A minibinder on a tRNA methyltransferase, one step at a time

The target is tRNA (guanosine(18)-2'-O)-methyltransferase, an enzyme that methylates transfer RNA, and the chain shown may be one domain of it. The binder is a single chain of 64 residues. Every structure and every outcome here is computed, because the verdicts on binding come from scoring predicted interfaces and not from an experiment.

The target chain: MQLSHEETQFERKTFPITIICDHIYFQQNIGSIFRISEAFGVEAIFFLGKDIPLTPRKINKTSRSTHLRVPYTVVETELEIKEYLLANKYEIIALEIAHNSEALQKVSIERNKKIALLIGSEISGVSESLLEIAHQVVHIDMFGANSSMNVAQAASICLYEITNQLLQLK
The starting binder: MVEIIKDGERYRFIYGQHVAFWNALSGTIYYSEDKDSYQVKPQSETFKTPEEALEKFKRLAGLL

Predicted starting complex, target first:
């Protein structure tokens, strides 16, 4: 028997995790990112890019109103987001398949650090400029012929691992 | 009167068109003077208590 929404009793918790969306424009992905961010207690979302489609009508259709519970903003330039992350001393983790990436489960998480999770465009991934400032680059091991995964699905797996590690550091 | 909505470790402050989120763990306030934009921007100063965060929100909203 499934539990009703009212019977589901999860502890409400926020983690020191901010998601940086590098040129993510597809409305279904934007909506999914709001939903997983709310579900995993993400502190805030930054959308990097110009003309990100964040009208209330578009967001509300795909986020199931989670955009009302998670603070978010648009940042138009890479310089602006780089300066923000460095000034505020974020541990920067990029989710990308790269020559220097490590498997996600090997990610190093410190209990007293704010985390910025960089996720990228389905078309072009995380920009090289942003990868250069990342303290860690992680990938999700895949075992099929297709080496590509939807960005929101990948982000949810990454958030699960990171939040699980943060819970264990208590 | 400032409307205060507590949701776990997150607080939301609303006064007219002014809106903010404050996260008790990070201490960061995310503020906008236009609640209809739905966007909020982080402030550089952090606060340790909801009372301090509310005072900052009142200053941003022009109530102090």
């Amino acid at each position: 028997m499934q539990l009703s929404h009212e019977e589901t009793q999860f502890e409400r918790k926020t983690f020191p995790i901010t998601i940086i969306c590098d040129h993510i424009y597809f409305q279904q992905n934007i909506g999914s990112i709001f939903r997983i961010s709310e579900a995993f207690g993400v502190e805030a979302i930054f959308f990097l890019g110009k003309d990100i489609p964040l009208t209330p009508r578009k967001i509300n259709k795909t986020s199931r109103s989670t955009h009302l519970r998670v603070p978010y903003t648009v940042v138009e330039t890479e310089l602006e987001i780089k300066e923000y992350l460095l000034a505020n001393k974020y541990e920067i983790i990029a989710l990308e398949i790269a020559h220097n990436s490590e498997a996600l489960q090997k990610v190093s998480i410190e209990r007293n650090k704010k985390i910025a999770l960089l996720i990228g465009s389905e078309i072009s991934g995380v920009s090289e400029s942003l990868l250069e400032i990342a303290h860690q680059v992680v990938h999700i091991d895949m075992f099929g012929a297709n080496s590509s995964m939807n960005v929101a699905q990948a982000a949810s797996i990454c958030l699960y691992e990171i939040t699980n590690q943060l819970l264990q550091l208590k | 009167m400032v409307e205060i909505i507590k949701d776990g470790e997150r607080y939301r402050f609303i006064y007219g068109q002014h809106v903010a989120f404050w996260n008790a763990l990070s201490g960061t306030i995310y503020y906008s003077e236009d609640k209809d934009s739905y966007q909020v921007k982080p402030q550089s100063e952090t606060f340790k208590t909801p009372e301090e965060a509310l005072e900052k929100f009142k200053r941003l909203a022009g109530l102090l």

The starting design sits across several target loops and strand edges. Near its front end, binder Asp7 forms salt bridges with target Arg12 and Arg69, while Glu9 hydrogen-bonds to the backbone of Thr14. In the middle, Phe21 lies against target Arg69 and Pro71, and Ser26 and Tyr30 both hydrogen-bond to Glu43. Further along, Tyr38, Gln39 and Val40 run beside the target stretch from Leu68 to Val74, and Pro42 rests on Phe46 and Tyr84. Each step below edits the parent, meaning the best design so far.

1. The first edit puts leucine in place of Phe21, on the binder's third strand. Computed binding goes down sharply, so the parent stays. Phe21 touches target Arg69 and Pro71; leucine keeps only Pro71, and Gln39 loses its contact with Thr73. A plausible reason is that the smaller side chain, with no aromatic ring, covers less of this patch.

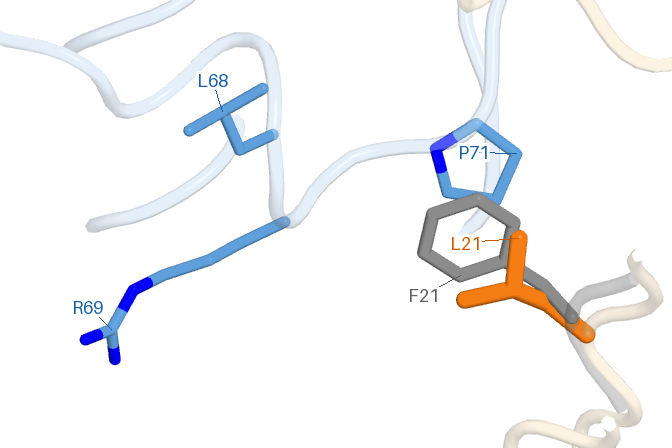
Leucine in place of Phe21, with the old side chain in gray, the new one in orange and target residues Leu68, Arg69 and Pro71 in blue. Here and below, any dashes link polar atoms that lie close in one sampled model; the description keeps to bonds found in a majority of the models.

2. Three edits come together: aspartate in place of Arg10 on the second strand, histidine in place of Asn23 on the third, and tyrosine in place of Pro42 in a loop. The set is predicted to impair binding badly, and none of it is kept. The new residues do find partners: Asp10 hydrogen-bonds to target Thr14, His23 touches Thr14 and Glu43, and Tyr42 adds Thr73 to Phe46 and Tyr84. But the binder shifts, losing Asp7's salt bridge with Arg69 and Glu9's hydrogen bond to the Thr14 backbone. With three edits at once, the blame can't be assigned.

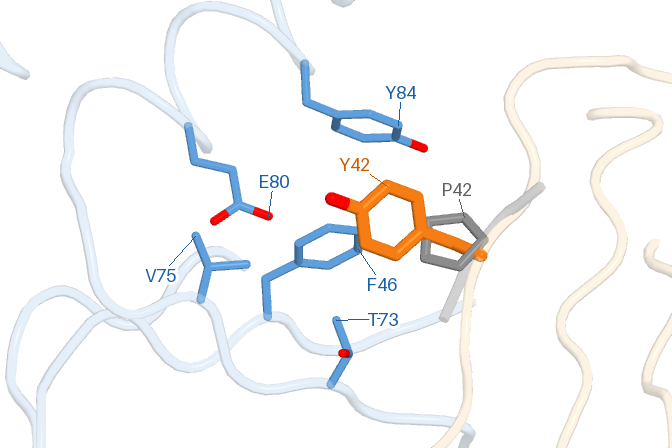
Tyrosine in place of Pro42, near target residues Phe46, Thr73 and Tyr84.

3. Now alanine alone goes in place of Pro42. This is predicted to destabilize the complex, and the parent keeps its proline. Pro42 touches target Phe46 and Tyr84, whereas alanine reaches only Tyr84. The smaller side chain probably leaves Phe46 less well covered. New contacts elsewhere, such as Leu25 against target Pro16, don't make up for it in the prediction.

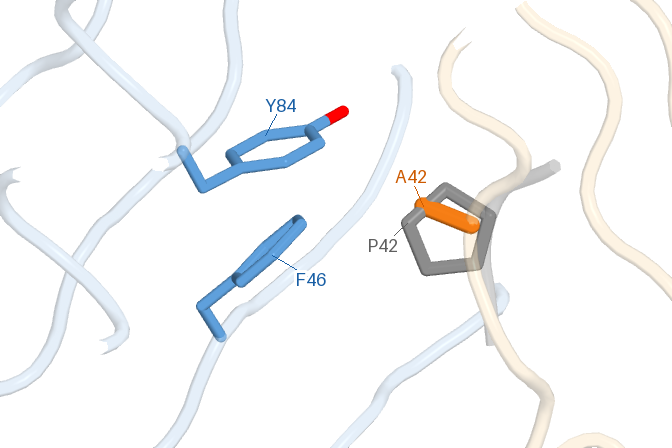
Alanine in place of Pro42, with target residues Phe46 and Tyr84.

4. Glutamate in place of Arg10 reverses a charge on the second strand. The result is a large predicted loss, and the arginine stays. On paper the edit looks helpful: Glu10 forms a salt bridge with target Arg12, and Thr28 gains a hydrogen bond to Lys114. Against that, Asp7 loses its salt bridge with Arg69, and Phe21 loses contact with the same residue. These changes don't account for so large a drop.

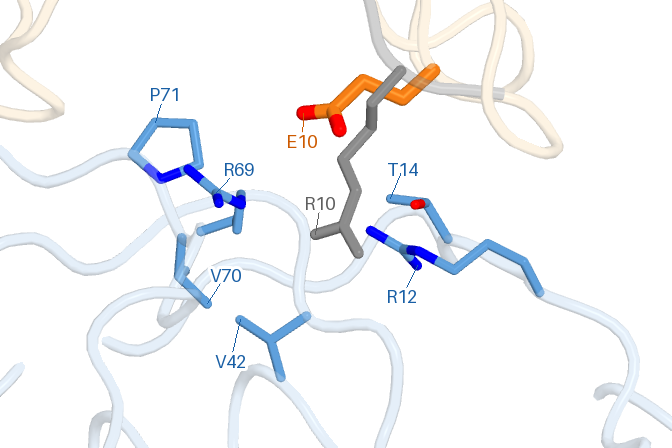
Glutamate in place of Arg10, among target residues Arg12, Thr14, Val42 and Arg69.

5. This step makes three edits: methionine in place of Thr28 on the fourth strand, and, in loops, glutamate in place of Gln39 and asparagine in place of Ser44. Together they are predicted to improve binding, and all three carry forward into a new parent. Thr28 only grazes target Glu43, while Met28 lies against Glu43, Tyr84, Asn88 and Lys114. Glu39 keeps Gln39's contacts and adds a hydrogen bond to Thr73. Ser44 has no lasting contact, but Asn44 touches Tyr84 and hydrogen-bonds to Asn88. Larger side chains reaching more of the target may explain the gain, though no single edit can claim it. Asp7's salt bridge with Arg69 is lost here too, so losing it need not sink a design.

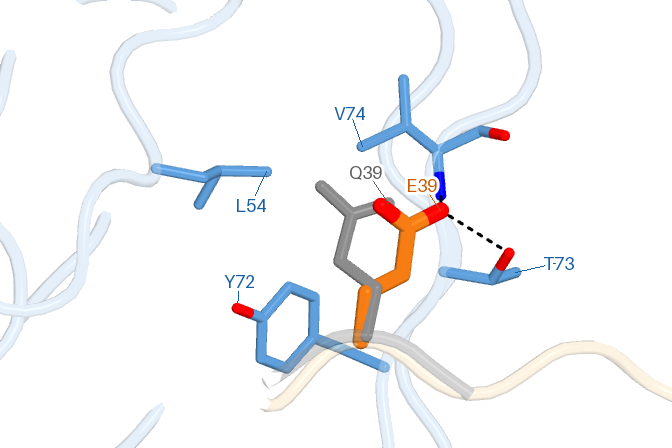
Glutamate in place of Gln39, beside target residues Tyr72, Thr73 and Val74.

6. Glycine goes in place of Ser26, in a loop. Computed binding drops steeply, and the serine stays. In the parent, Ser26 hydrogen-bonds to target Glu43 and rests against Lys114. Glycine has no side chain to do either, which may be the reason. The prediction doesn't settle on a trustworthy arrangement for this variant, so its own contacts can't be read.

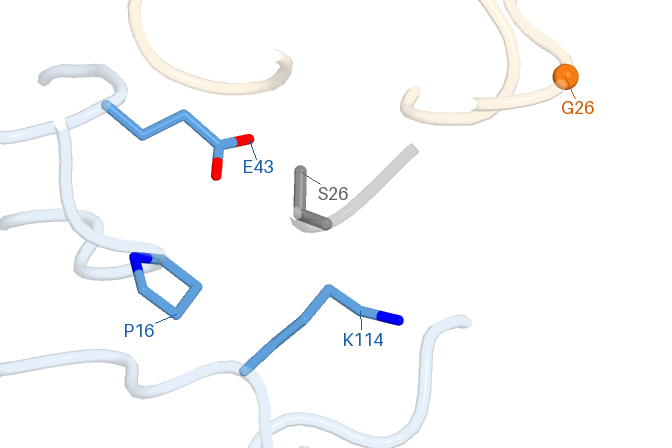
Glycine in place of Ser26, laid onto the earlier design's pose, with target residues Pro16, Glu43 and Lys114.

7. Next comes alanine in place of Gly8, in the loop after the first strand. It brings a predicted gain, and Ala8 joins the parent. Glycine just brushes target Arg12; alanine sits against both Arg12 and Lys13. The added methyl group probably supplies that contact. The gain comes even though Asn23 loses a hydrogen bond to Glu43 and Met28 loses its touch on the same residue.

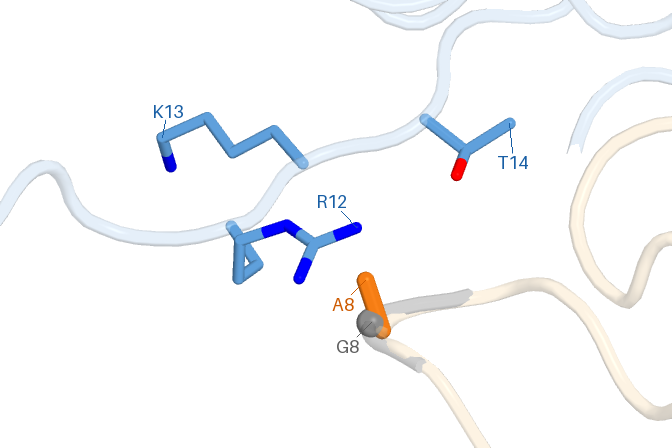
Alanine in place of Gly8, near target residues Arg12, Lys13 and Thr14.

8. Next door, tyrosine goes in place of Glu9. The edit is predicted to destabilize the complex severely, so glutamate stays. Glu9 hydrogen-bonds to the backbone of target Thr14; Tyr9 gives that up and leans on Lys13. The binder also shifts, and Tyr30 loses Phe46. One likely factor is the swap of a compact, negatively charged side chain for a bulky, neutral one.

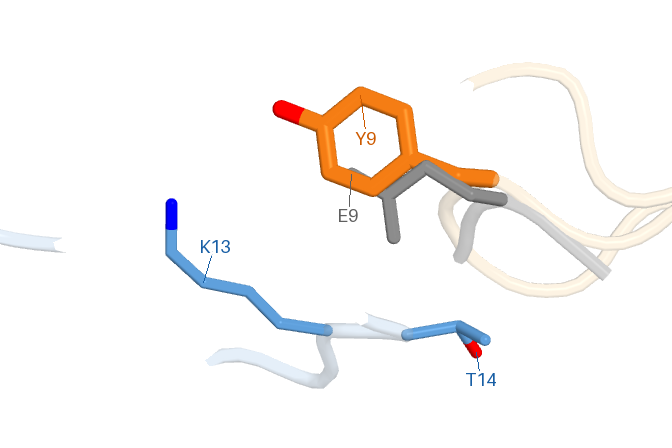
Tyrosine in place of Glu9, with target residues Lys13 and Thr14.

9. Three edits again: lysine in place of the binder's own Arg12, alanine in place of Ser26, and aspartate in place of Glu39. Computed binding goes down by a large margin, and none is adopted. In the parent, binder Arg12 only skims target Leu68 and Arg69, Ser26 holds Glu43 and Lys114, and Glu39 works along Tyr72, Thr73 and Val74. No reliable arrangement emerges for the variant, so its contacts give no explanation and the edits can't be separated.

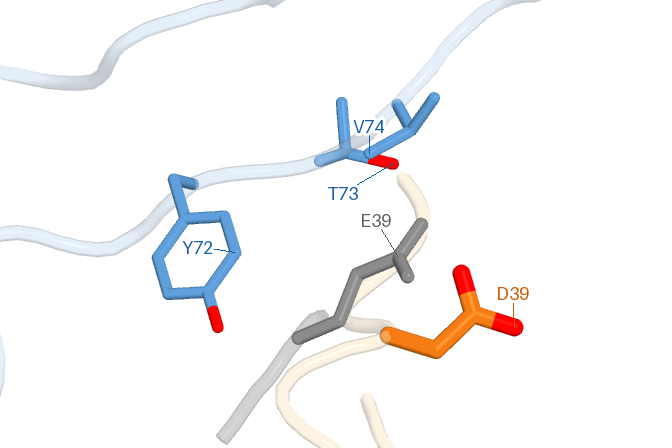
Aspartate in place of Glu39, laid onto the earlier design's pose, with target residues Tyr72, Thr73 and Val74.

10. Lysine in place of binder Arg12 is now tried alone. It is predicted to improve binding, and Lys12 enters the parent. So this edit by itself doesn't explain the previous result. Lys12 makes no lasting contact with the target. Around it, Tyr38 picks up Arg69, Val70 and Pro71, while Glu39 lets go of Thr73. The positive charge is kept, but the contacts don't clearly explain the gain.

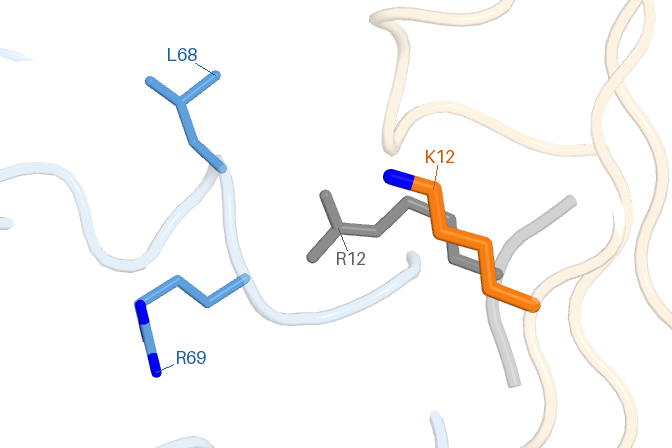
Lysine in place of the binder's Arg12, near target residues Leu68 and Arg69.

11. This set has phenylalanine in place of Tyr30 on the fourth strand, phenylalanine in place of Val40 in a loop, and proline in place of Asn44. It is predicted to impair binding heavily, and the parent is unchanged. Phe30 loses Tyr30's hydrogen bond to target Glu43, though it still covers Ala44 and Phe46. Phe40 keeps every contact Val40 had. Pro44 merely grazes Asn88, where Asn44 had a hydrogen bond. Two lost polar contacts may contribute, but the step doesn't isolate them.

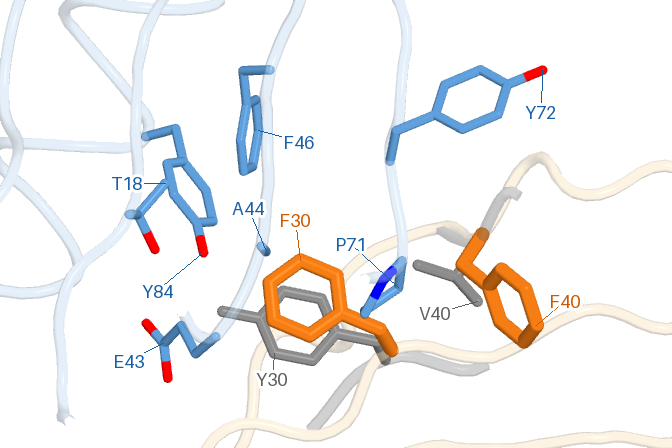
Phenylalanine in place of Tyr30 and of Val40, among target residues Glu43, Ala44, Phe46, Pro71 and Tyr72.

12. Methionine goes in place of Glu39. Computed binding hardly moves, and the parent keeps glutamate. In the current parent, Glu39 touches only target Tyr72; Met39 touches Tyr72 and Val74. A negative charge therefore seems unnecessary here, since a nonpolar side chain of similar length does about as well.

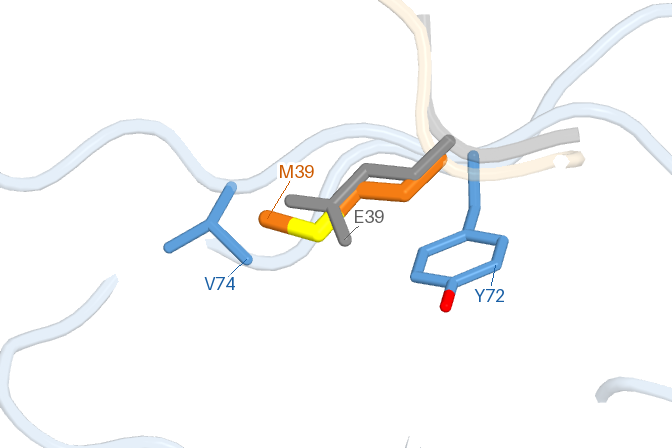
Methionine in place of Glu39, beside target residues Tyr72 and Val74.

13. Three more edits arrive together: leucine in place of Asn23, glycine in place of Ser26, and leucine in place of Met28. The outcome is a severe predicted loss, and all three are dropped. In the parent, Asn23 lies against target Glu43, Ser26 holds Glu43 and Lys114, and Met28 covers Tyr84, Asn88 and Lys114. Again there is no dependable arrangement to examine. Glycine at 26 was costly on its own in an earlier parent, so it may well weigh here, but the two leucines remain untested singly.

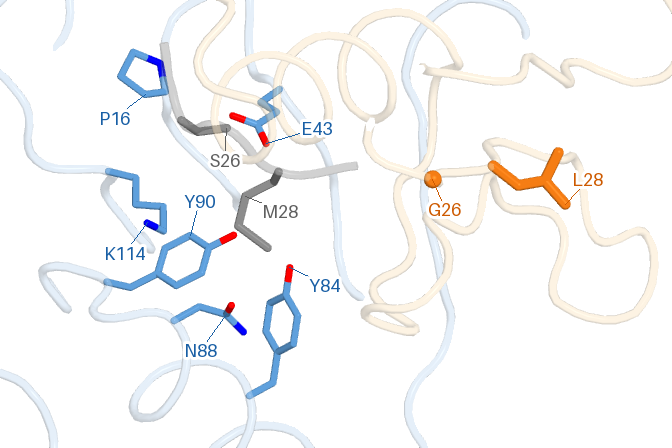
Leucine in place of Met28 and glycine in place of Ser26, laid onto the earlier design's pose, with target residues Glu43, Tyr84, Asn88 and Lys114.

14. Leucine in place of Tyr38, in the loop after the fourth strand, leaves predicted binding about level. The parent keeps tyrosine. Leu38 gives up target Leu68 and Val70 but retains Arg69, Pro71, Tyr72 and the backbone pairing with Tyr72. The aromatic ring appears dispensable here, presumably because another nonpolar side chain can cover much of the same surface.

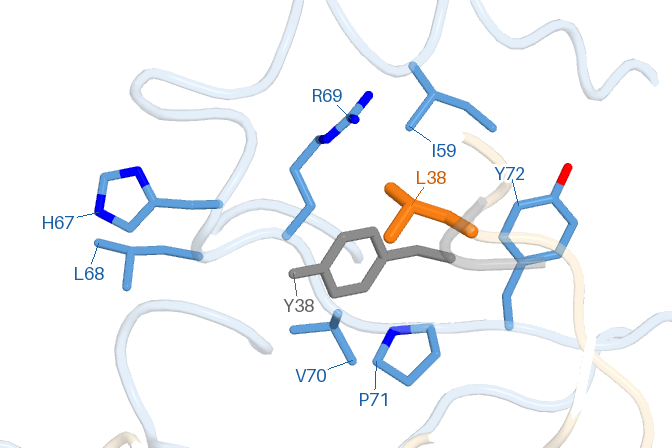
Leucine in place of Tyr38, among target residues Leu68, Arg69, Val70, Pro71 and Tyr72.

15. Back on the second strand, leucine goes in place of Arg10. Computed binding goes down, and arginine stays. In this parent, Arg10 hydrogen-bonds to the backbone of target Val42, Glu43 and Arg69, and rests on Pro71. Leu10 touches only Thr14. A nonpolar side chain can't form those hydrogen bonds, which probably accounts for at least part of the loss.

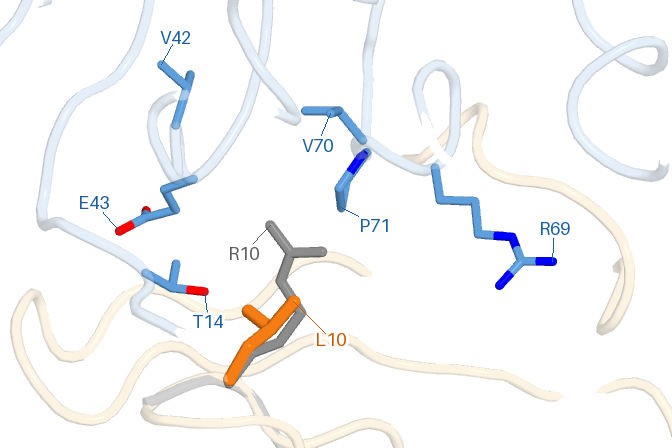
Leucine in place of Arg10, with target residues Thr14, Val42, Glu43, Arg69 and Pro71.

16. Serine in place of Glu39 is predicted to weaken the complex, so glutamate remains. Ser39 still touches target Tyr72 and even gains a hydrogen bond to its backbone. Meanwhile Tyr38 loses Arg69, Val70 and Pro71 and moves onto Pro56. Since methionine was tolerated here, the shorter side chain is a likelier culprit than the missing charge.

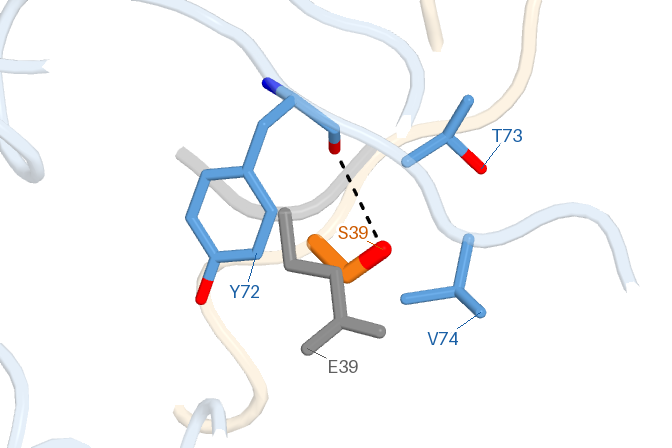
Serine in place of Glu39, beside target residues Tyr72, Thr73 and Val74.

17. Glycine in place of Ala8 undoes an earlier edit. It is predicted to impair binding, and alanine stays. Gly8 only brushes target Arg12 and loses Lys13, while Tyr38 loses Val70 and Pro71. This agrees with the gain seen when alanine first came in, and the small methyl group again looks useful.

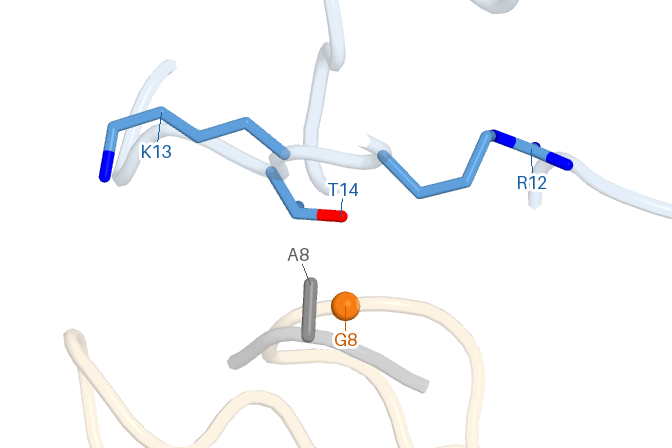
Glycine in place of Ala8, near target residues Arg12, Lys13 and Thr14.

The parent after step 10 is therefore the best design overall. It differs from the start by Ala8, Lys12, Met28, Glu39 and Asn44, and its computed binding is far stronger.

The final binder: MVEIIKDAERYKFIYGQHVAFWNALSGMIYYSEDKDSYEVKPQNETFKTPEEALEKFKRLAGLL

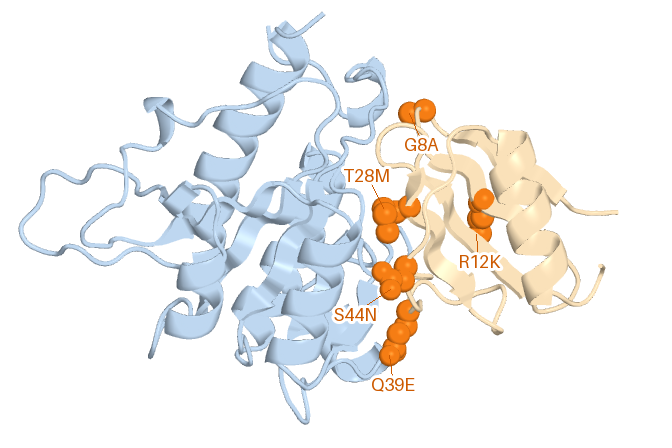
The whole final complex, with the target in pale blue, the binder in pale orange and the side chains that differ from the start as orange spheres.

What does this target want from a binder? The predictions favor a small nonpolar residue at 8, where alanine beats glycine in both directions, and glutamate at 9, reaching the Thr14 backbone. They favor arginine at 10, hydrogen-bonding to the backbone around Val42, Glu43 and Arg69: leucine costs binding there, and glutamate costs more. Position 21 prefers phenylalanine to leucine against Arg69 and Pro71. Serine at 26 serves Glu43 and Lys114, and glycine is a poor substitute. Proline at 42 covers Phe46 and Tyr84 better than alanine.

Other positions are more forgiving. Lysine does better than arginine at 12, for reasons the contacts don't show. Tyrosine or leucine will do at 38, and glutamate or methionine at 39, but serine at 39 falls short. Met28 and Asn44 reach Tyr84 and Asn88, yet they arrived together with Glu39, so their separate worth is unknown. The same doubt covers Tyr30, whose replacement was tried only in company.

The predictions advise against negative charge at 10, bulk at 9, and trimming the side chains at 8, 26 or 42. They also advise against judging an edit by its new contacts alone: glutamate at 10 gained a salt bridge and still fared far worse.